# Nanobody mutations at the interface with ribosomal protein L18

The nanobody covered a β-sheet surface of 50S ribosomal protein L18 from Flavobacteriales, where aromatic and aliphatic side chains were bordered by loops and helical segments rich in lysine and arginine. All structures were computed rather than measured, and each effect reflects how a structure prediction rated the interface.

Target sequence: MKGNNRNIRNMNIPRLSVFRSNKEIYVQIIDDINQITLISYSSIIEKKKNNKKMTKSEMSNIVGKKIAEKMLKLKIKKIFVDIKKYRYKGRIKILIEAIRKNGIKI

Starting nanobody: EVQLVESGGGQVETGGSLRLSCQASGSTSSIYDFAWFRQRPGKEREFVATIEVSSGRTTYGSSVKGRFTISRDNAKSTVYLQMNSLKPEDTAVYYCYAQWRNGGSWGQGTQVTVSS

Modelled complex:
Amino acid sequence: MKGNNRNIRNMNIPRLSVFRSNKEIYVQIIDDINQITLISYSSIIEKKKNNKKMTKSEMSNIVGKKIAEKMLKLKIKKIFVDIKKYRYKGRIKILIEAIRKNGIKI
Amino acid sequence: EVQLVESGGGQVETGGSLRLSCQASGSTSSIYDFAWFRQRPGKEREFVATIEVSSGRTTYGSSVKGRFTISRDNAKSTVYLQMNSLKPEDTAVYYCYAQWRNGGSWGQGTQVTVSS
């Protein structure tokens, strides 16, 4: 708890970064030390793999589940969530809760 | 609403360079991230690079790190992708993306073709 994360973040913990539009959500897991994206997933990719119609909330949950599964395969068990200027509600909340529910420490 | 227009695509030989531009218009003061994505033939759209407006912090896809540089001209609301040491596998349609609090926009894409 004593971490000064606002001023000095532990760069060894990968960062979750979220992009969204009115229709889509994209997620990345970023290594800030090397400035590279380790994993990504998106609602566009999920739609191409699964033709089933889903609400935006259902899609956010599935994207969260899928990115968590990809993280675990790479032995990434803890992340820092960068919500930037988003409010913690709606699709963002659903995504983050899905990631936590599927075994990732936030 | 934000509109994005990419330019600078074209054909180039392996080892060459191109500079892509993305001009943002509309409610551009609300944008807090820009990104480049690409779609290679027969592949899904993939992340290339991102830049945060406020901090200037950048991130790259592992296949382009060290070869591509994302940058921004704040005064012109323009984002660039400098692509050096191009390879045939960099052939793709490149898309600009802008993110704000309640949404995001895609550009129309610009074609980059790298010949052997």

Numbering is sequential along each chain and follows no antibody scheme. Initially, the nanobody's CDR3 lay over target F19 and R20, while CDR1 met target K84, K85 and Y86. CDR2 and the adjoining framework reached from target R15 to I30 and the Q35–T37 strand. Each mutant was made from the best nanobody so far, called the parent.

## D33F

D33F gave a predicted loss in binding. In the parent, D33 of CDR1 formed a salt bridge with target K84, whereas the mutant could not be placed reliably on the target. Phenylalanine probably suited this basic patch poorly because it added bulk and removed the complementary charge.

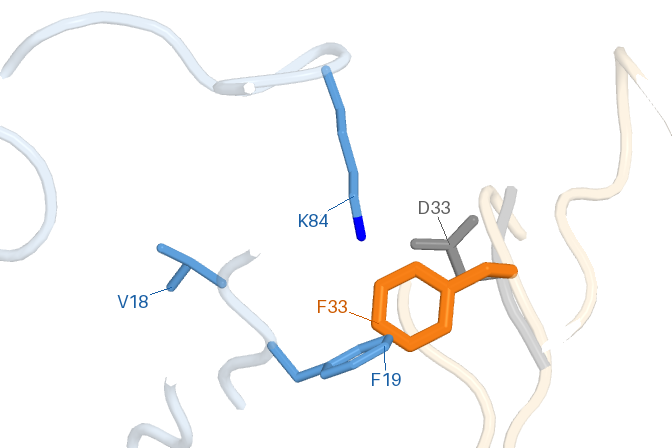
D33F laid onto the parent's pose, with the old side chain gray, the new one orange, and target V18, F19 and K84 blue. Here and below, any dashes link polar atoms that lie close in one sampled model; only those that persist from model to model count as bonds in the text.

## Y32K + D33N + T58V + N102S

The mutant Y32K + D33N + T58V + N102S was expected to be a weaker binder. Parental Y32 had rested against target K85 and Y86, D33 had paired with target K84, and T58 had hydrogen-bonded to target Q35; N102 was peripheral. No dependable complex emerged. A more positive CDR1 may have been unfavorable beside the target's lysines, but the individual effects could not be separated.

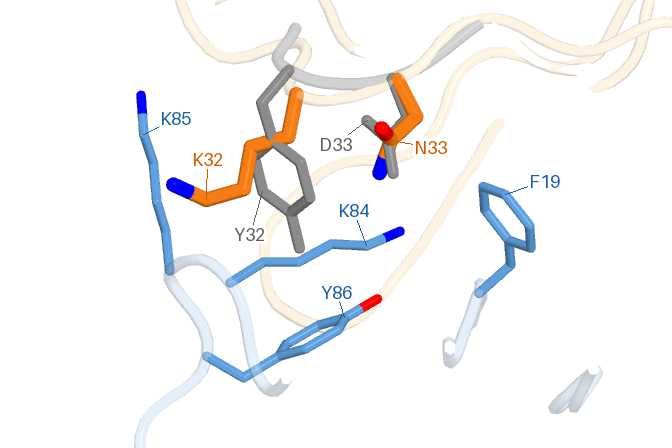
D33N and Y32K overlaid on the parent's pose near target F19, K84, K85 and Y86.

## Y32K + T58N + T59H + G104T

Combining Y32K + T58N + T59H + G104T was expected to reduce affinity. Besides altering positions 32 and 58, it replaced T59, which lay against target I30 and I36, and G104, which shared a backbone hydrogen bond with target R20. The mutant's orientation was uncertain. Crowding of the target's isoleucines by histidine was one possible cause.

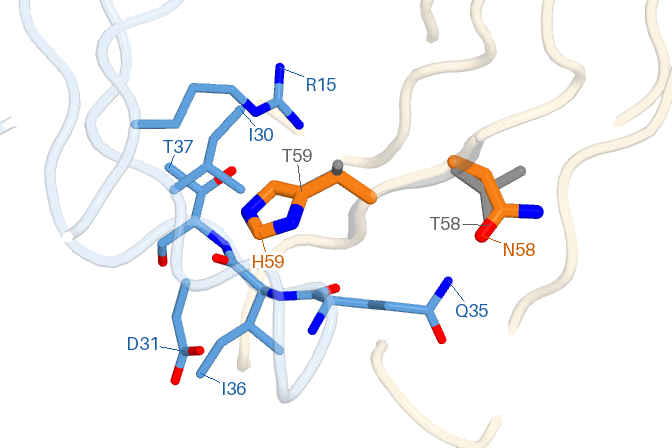
T59H and T58N on the parent's pose, with target I30, Q35, I36 and T37.

## G104H

On its own, G104H was expected to hurt binding. The glycine had brought the CDR3 backbone within hydrogen-bonding distance of target R20. The histidine mutant had no convincing docked position, suggesting that a large side chain interfered with this close approach.

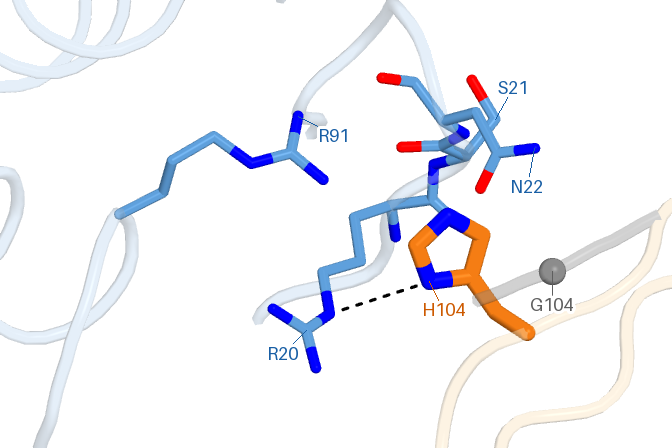
G104H beside target R20, S21, N22 and R91.

## Y32L + D33N + T58V + Y97E

A predicted loss followed from Y32L + D33N + T58V + Y97E. Parental Y97 had contacted target F19 and hydrogen-bonded to the backbone of target R20. The new contacts could not be established. Placing a carboxylate by an aromatic ring may have been costly, as may neutralizing binder D33, but neither change was tested alone.

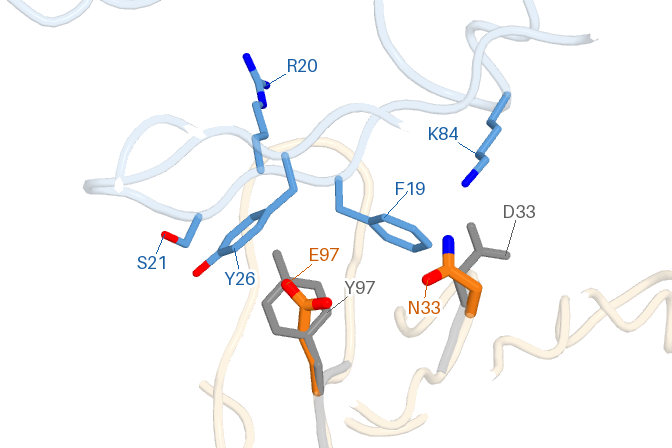
Y97E and D33N superimposed on the parent's pose near target F19, R20 and K84.

## T58V

The single mutation T58V was expected to enhance affinity. This CDR2 threonine had hydrogen-bonded to target Q35 through both backbone and side chain, whereas valine only grazed it. The backbone bond between binder G104 and target R20 also disappeared, so the contacts did not explain the gain. This mutant became the parent.

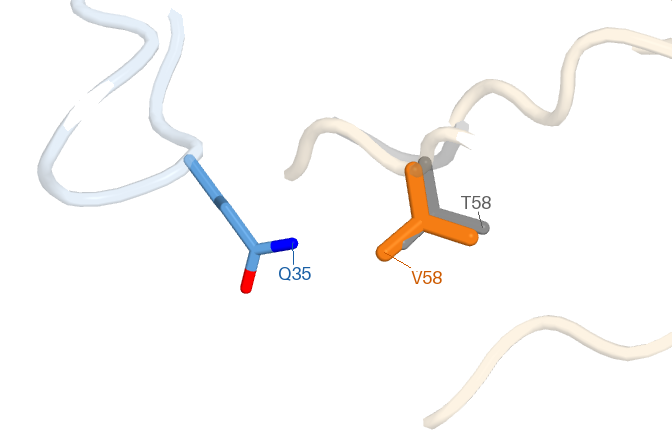
T58V next to target Q35.

## Y32K + F34M + R101Q + G104S

Y32K + F34M + R101Q + G104S produced a predicted gain. In CDR3, R101 had bonded through its backbone to target R20 but sat near the like-charged target R87. Q101 instead lay against target Y86 and R87 and paired with the latter's backbone. S104 hydrogen-bonded to the backbone of target R20, which the glycine had only brushed.

In CDR1, K32 touched target K85 more lightly than tyrosine had, and position 34 made no consistent target contact before or after. Binder D33 switched its salt bridge from target K84 to K85. Relief of charge repulsion and the new hydrogen bonds plausibly contributed, although no single mutation could be credited. All four were carried forward.

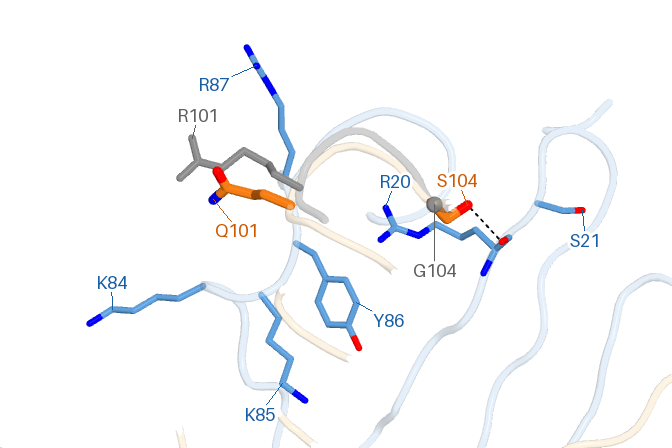
R101Q and G104S, with the old binder laid onto the new pose, near target R20, S21, Y86 and R87.

## R57L

R57L was expected to reduce affinity sharply. Although close to the positive target residues R9 and R15, this CDR2 arginine had leaned on the latter and formed a salt bridge with target D32. Leucine left the complex poorly defined, suggesting that arginine's favorable contacts outweighed the nearby repulsion.

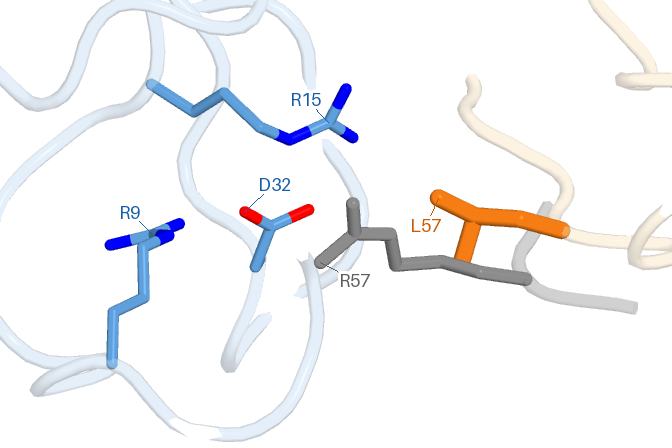
R57L among target R9, R15 and D32.

## Q99F

Q99F caused a large predicted loss. The CDR3 glutamine had hydrogen-bonded to target R20 and to the backbone of target V18, and no credible binding mode was found without it. The site probably required a polar group, which a phenyl ring could not supply.

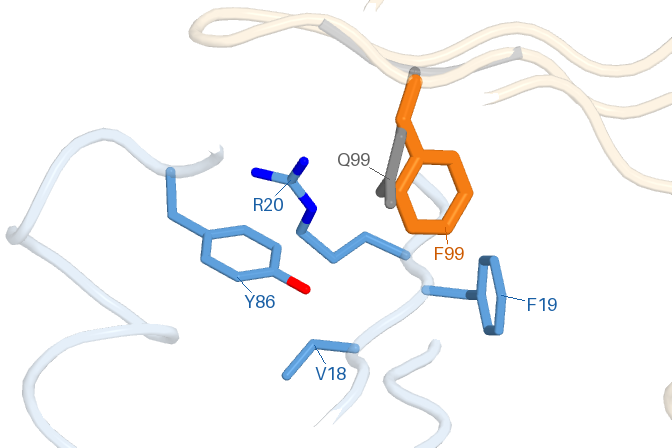
Q99F laid onto the parent's pose beside target V18, F19, R20 and Y86.

## Y97A

The Y97A mutant was expected to be a much stronger binder. Alanine gave up the tyrosine's hydrogen bond to the backbone of target R20 but stayed in contact with target F19. Elsewhere, binder A35 gained contact with target F19, binder R45 with target Y26, and binder K32 with target K85.

Removing the bulky ring may have let the surfaces settle together more favorably, even though binder F47 left target F19 and binder E52 lost its salt bridge to target R15. This mutant became the parent.

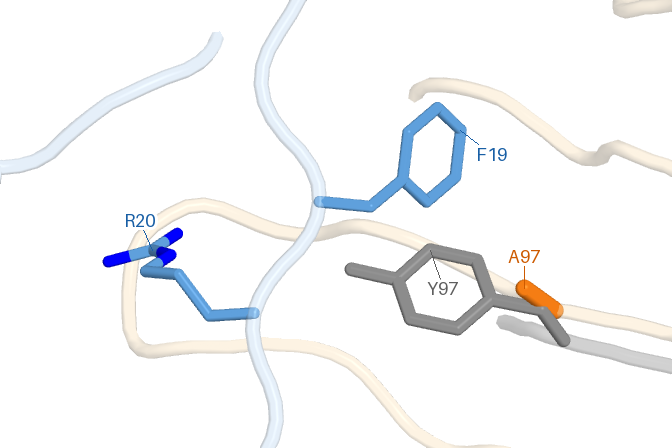
Y97A facing target F19 and R20.

## K32A + T50D + V58P + N102S

Together, K32A + T50D + V58P + N102S were expected to hurt binding. A32 kept contact with target K85, and P58 met target Q35 more fully than valine had. However, S102 lacked the asparagine's hydrogen bond to target R87, and D50 put a charge at the edge of target F19, where threonine had been neutral. Either change might have outweighed the restored salt bridge between binder E52 and target R15.

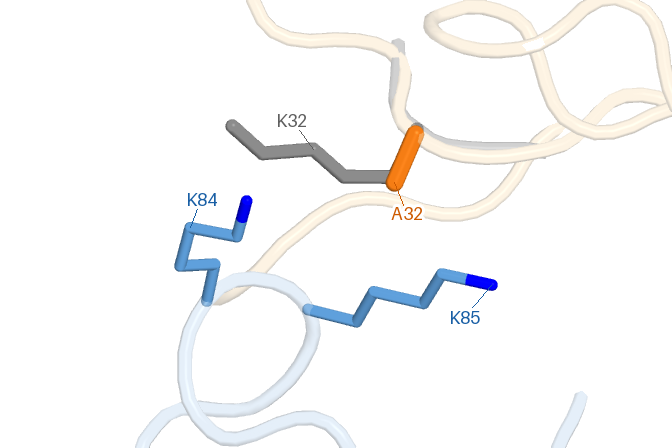
K32A alongside target K84 and K85.

## D33S + A98I + Q101E + N102L

D33S + A98I + Q101E + N102L led to a large predicted loss. In the parent, D33 paired with target K85, Q101 hydrogen-bonded to target K84, K85 and R87, and N102 also bonded to target R87. A98 scarcely reached target F19. The mutant could not be docked with confidence, perhaps because several parts of this polar network changed at once.

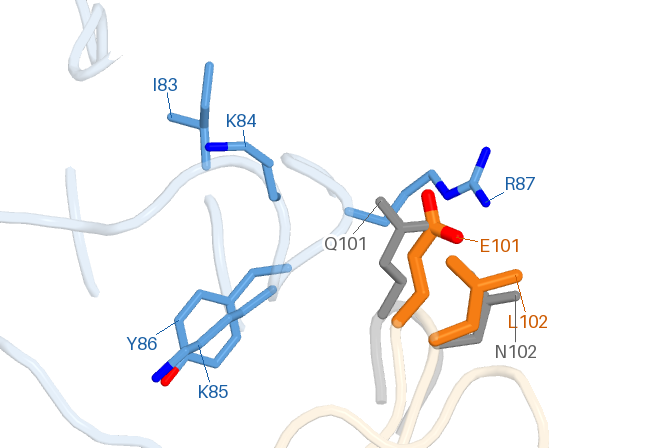
Q101E and N102L overlaid on the parent's pose along target I83 to R87.

## D33E + T59D + N102R + G103I

A much weaker binder was expected from D33E + T59D + N102R + G103I. The mutations lengthened the acid facing target K85, put a charge beside target I30 and I36, set arginine opposite target R87, and enlarged a glycine near target R20. No reliable arrangement was obtained. Charge burial at binder position 59 and repulsion at 102 were both plausible causes.

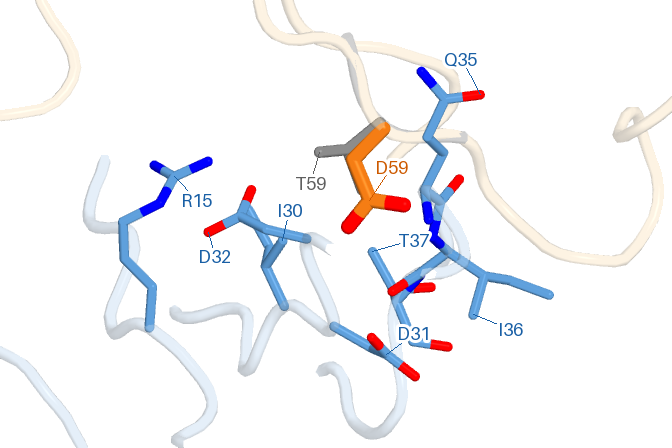
T59D on the parent's pose near target I30, D32, Q35, I36 and T37.

## S104M

S104M was expected to reduce affinity greatly. Methionine spread over target F19, R20, S21 and Y26 but lacked the serine's hydrogen bond to the target R20 backbone. Binder R45 lost contact with target Y26, and binder F47 and T59 left target T37. The larger side chain appeared to shift the nanobody, adding contacts around target F19 at the expense of others.

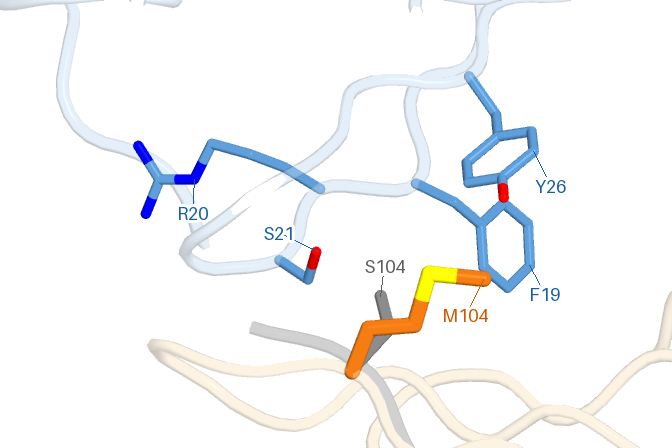
S104M, with the old binder laid onto the new pose, among target F19, R20, S21 and Y26.

## S104T

S104T left predicted affinity essentially unchanged. Threonine preserved the hydrogen bond to the target R20 backbone and added contact with target F19, while binder Q101 and N102 lost bonds to target K85 and R87, respectively. Either small hydroxyl-bearing residue seemed to fit, and serine was retained.

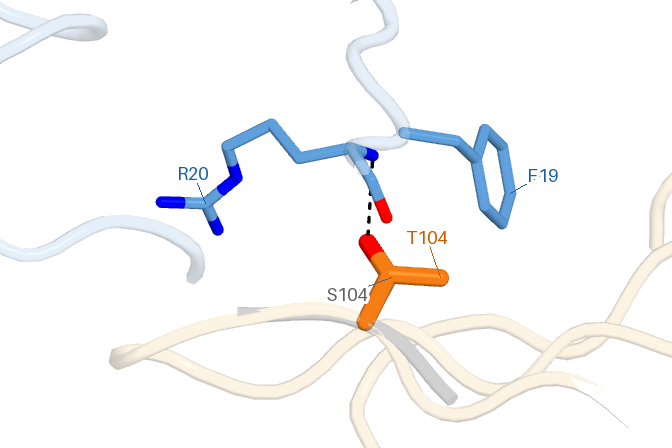
S104T against target F19 and R20.

## T59F

T59F brought a large predicted loss. The threonine had nestled among target I30, Q35, I36 and T37, whereas the mutant's placement was unresolved. A bulky ring probably crowded this site and may have disturbed the backbone pairing of neighboring binder Y60 with the target strand.

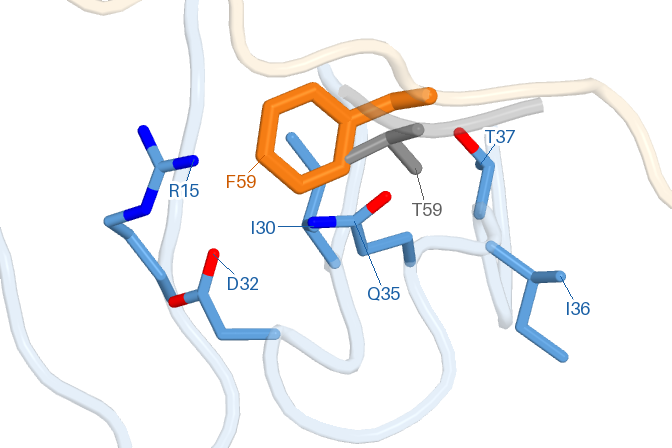
T59F surrounded by target R15, I30, D32, Q35, I36 and T37.

## D33Y + E52R + T59D + A98L

The combination D33Y + E52R + T59D + A98L was expected to hurt binding severely. Parental D33 and E52 had both formed salt bridges with target K85. The mutations removed these acids, placed a charge by target I30 and I36, and enlarged a residue bordering target F19. No trustworthy complex resulted; lost charge complementarity was a likely contributor, though it was not isolated.

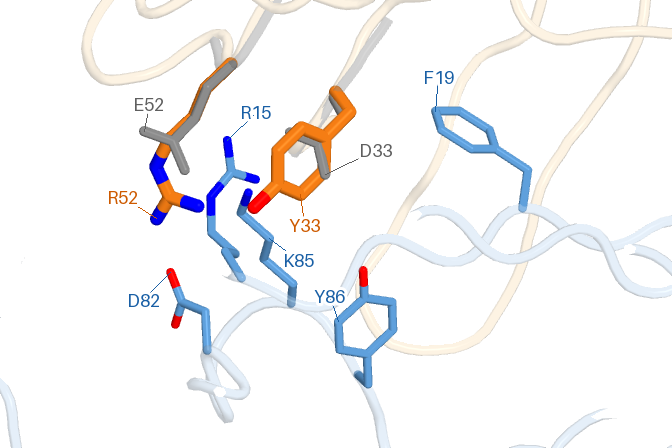
D33Y and E52R superimposed on the parent's pose near target R15, F19, D82, K85 and Y86.

## D33F in the updated parent

In this background, D33F gave a large predicted loss. The aspartate now paired with target K85 rather than K84, and phenylalanine again left the binding mode uncertain. Both results were consistent with a preference for a compact acid beside these lysines.

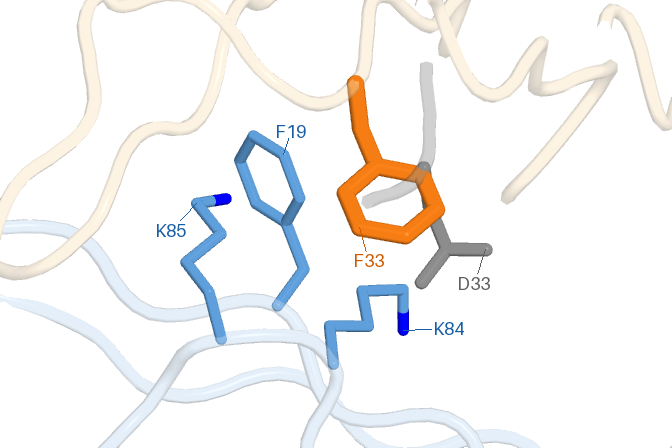
D33F beside target F19, K84 and K85.

## Q101Y

The Q101Y mutant was expected to bind about as well as the parent. Tyrosine lacked the CDR3 glutamine's hydrogen bonds to the backbones of target K84 and K85 and to the side chain of target R87, and binder W100 lost its bond to target R20. However, Y101 kept the backbone pairing with target R87 and rested against target K84, Y86 and R87. This packing may have offset the missing bonds. Glutamine was retained.

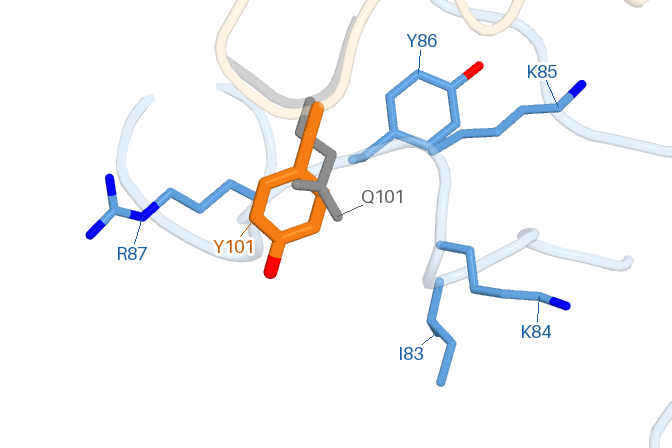
Q101Y alongside target I83, K84, K85, Y86 and R87.

## Y32K + F34M + T58V + Y97A + R101Q + G104S

The best design overall carried these accumulated mutations and was the mutant obtained on adding Y97A. Its interface was modelled with confidence, and it was expected to be a much stronger binder than the starting nanobody.

Final nanobody: EVQLVESGGGQVETGGSLRLSCQASGSTSSIKDMAWFRQRPGKEREFVATIEVSSGRVTYGSSVKGRFTISRDNAKSTVYLQMNSLKPEDTAVYYCAAQWQNGSSWGQGTQVTVSS

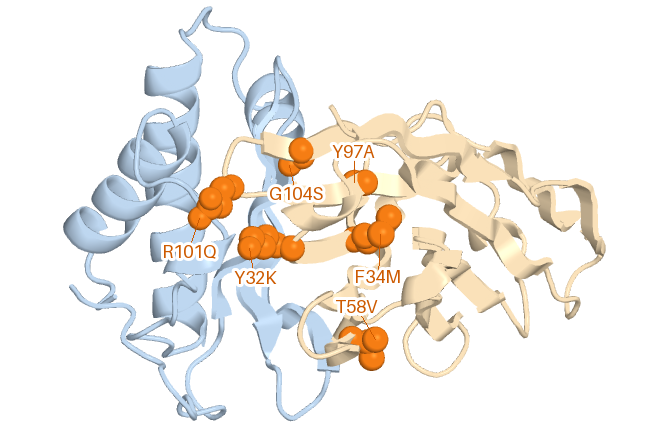
The whole final complex, with the target pale blue, the binder pale orange, and side chains that differ from the start as orange spheres.

The predictions favored a binder that covered target F19 and Y26 with framework aromatics, F37 and W106, while keeping a small alanine at position 97. Along the target Q35–T37 strand, they favored a compact, uncharged threonine at binder position 59 and valine over threonine at 58, next to the backbone pairing of binder Y60.

Around this center, the preferred side chains were charged or polar. Binder D33 and E52 paired with target K85, and binder R57 with target D32. The neutral amides of binder Q99, Q101 and N102 bonded to target R20 and the K84–R87 segment, although tyrosine served about as well at 101. Serine or threonine at binder position 104 reached the target R20 backbone.

The predictions argued against bulky residues at binder positions 33, 59 and 104, and against trading the polar groups at 33, 57 or 99 for hydrophobic surface.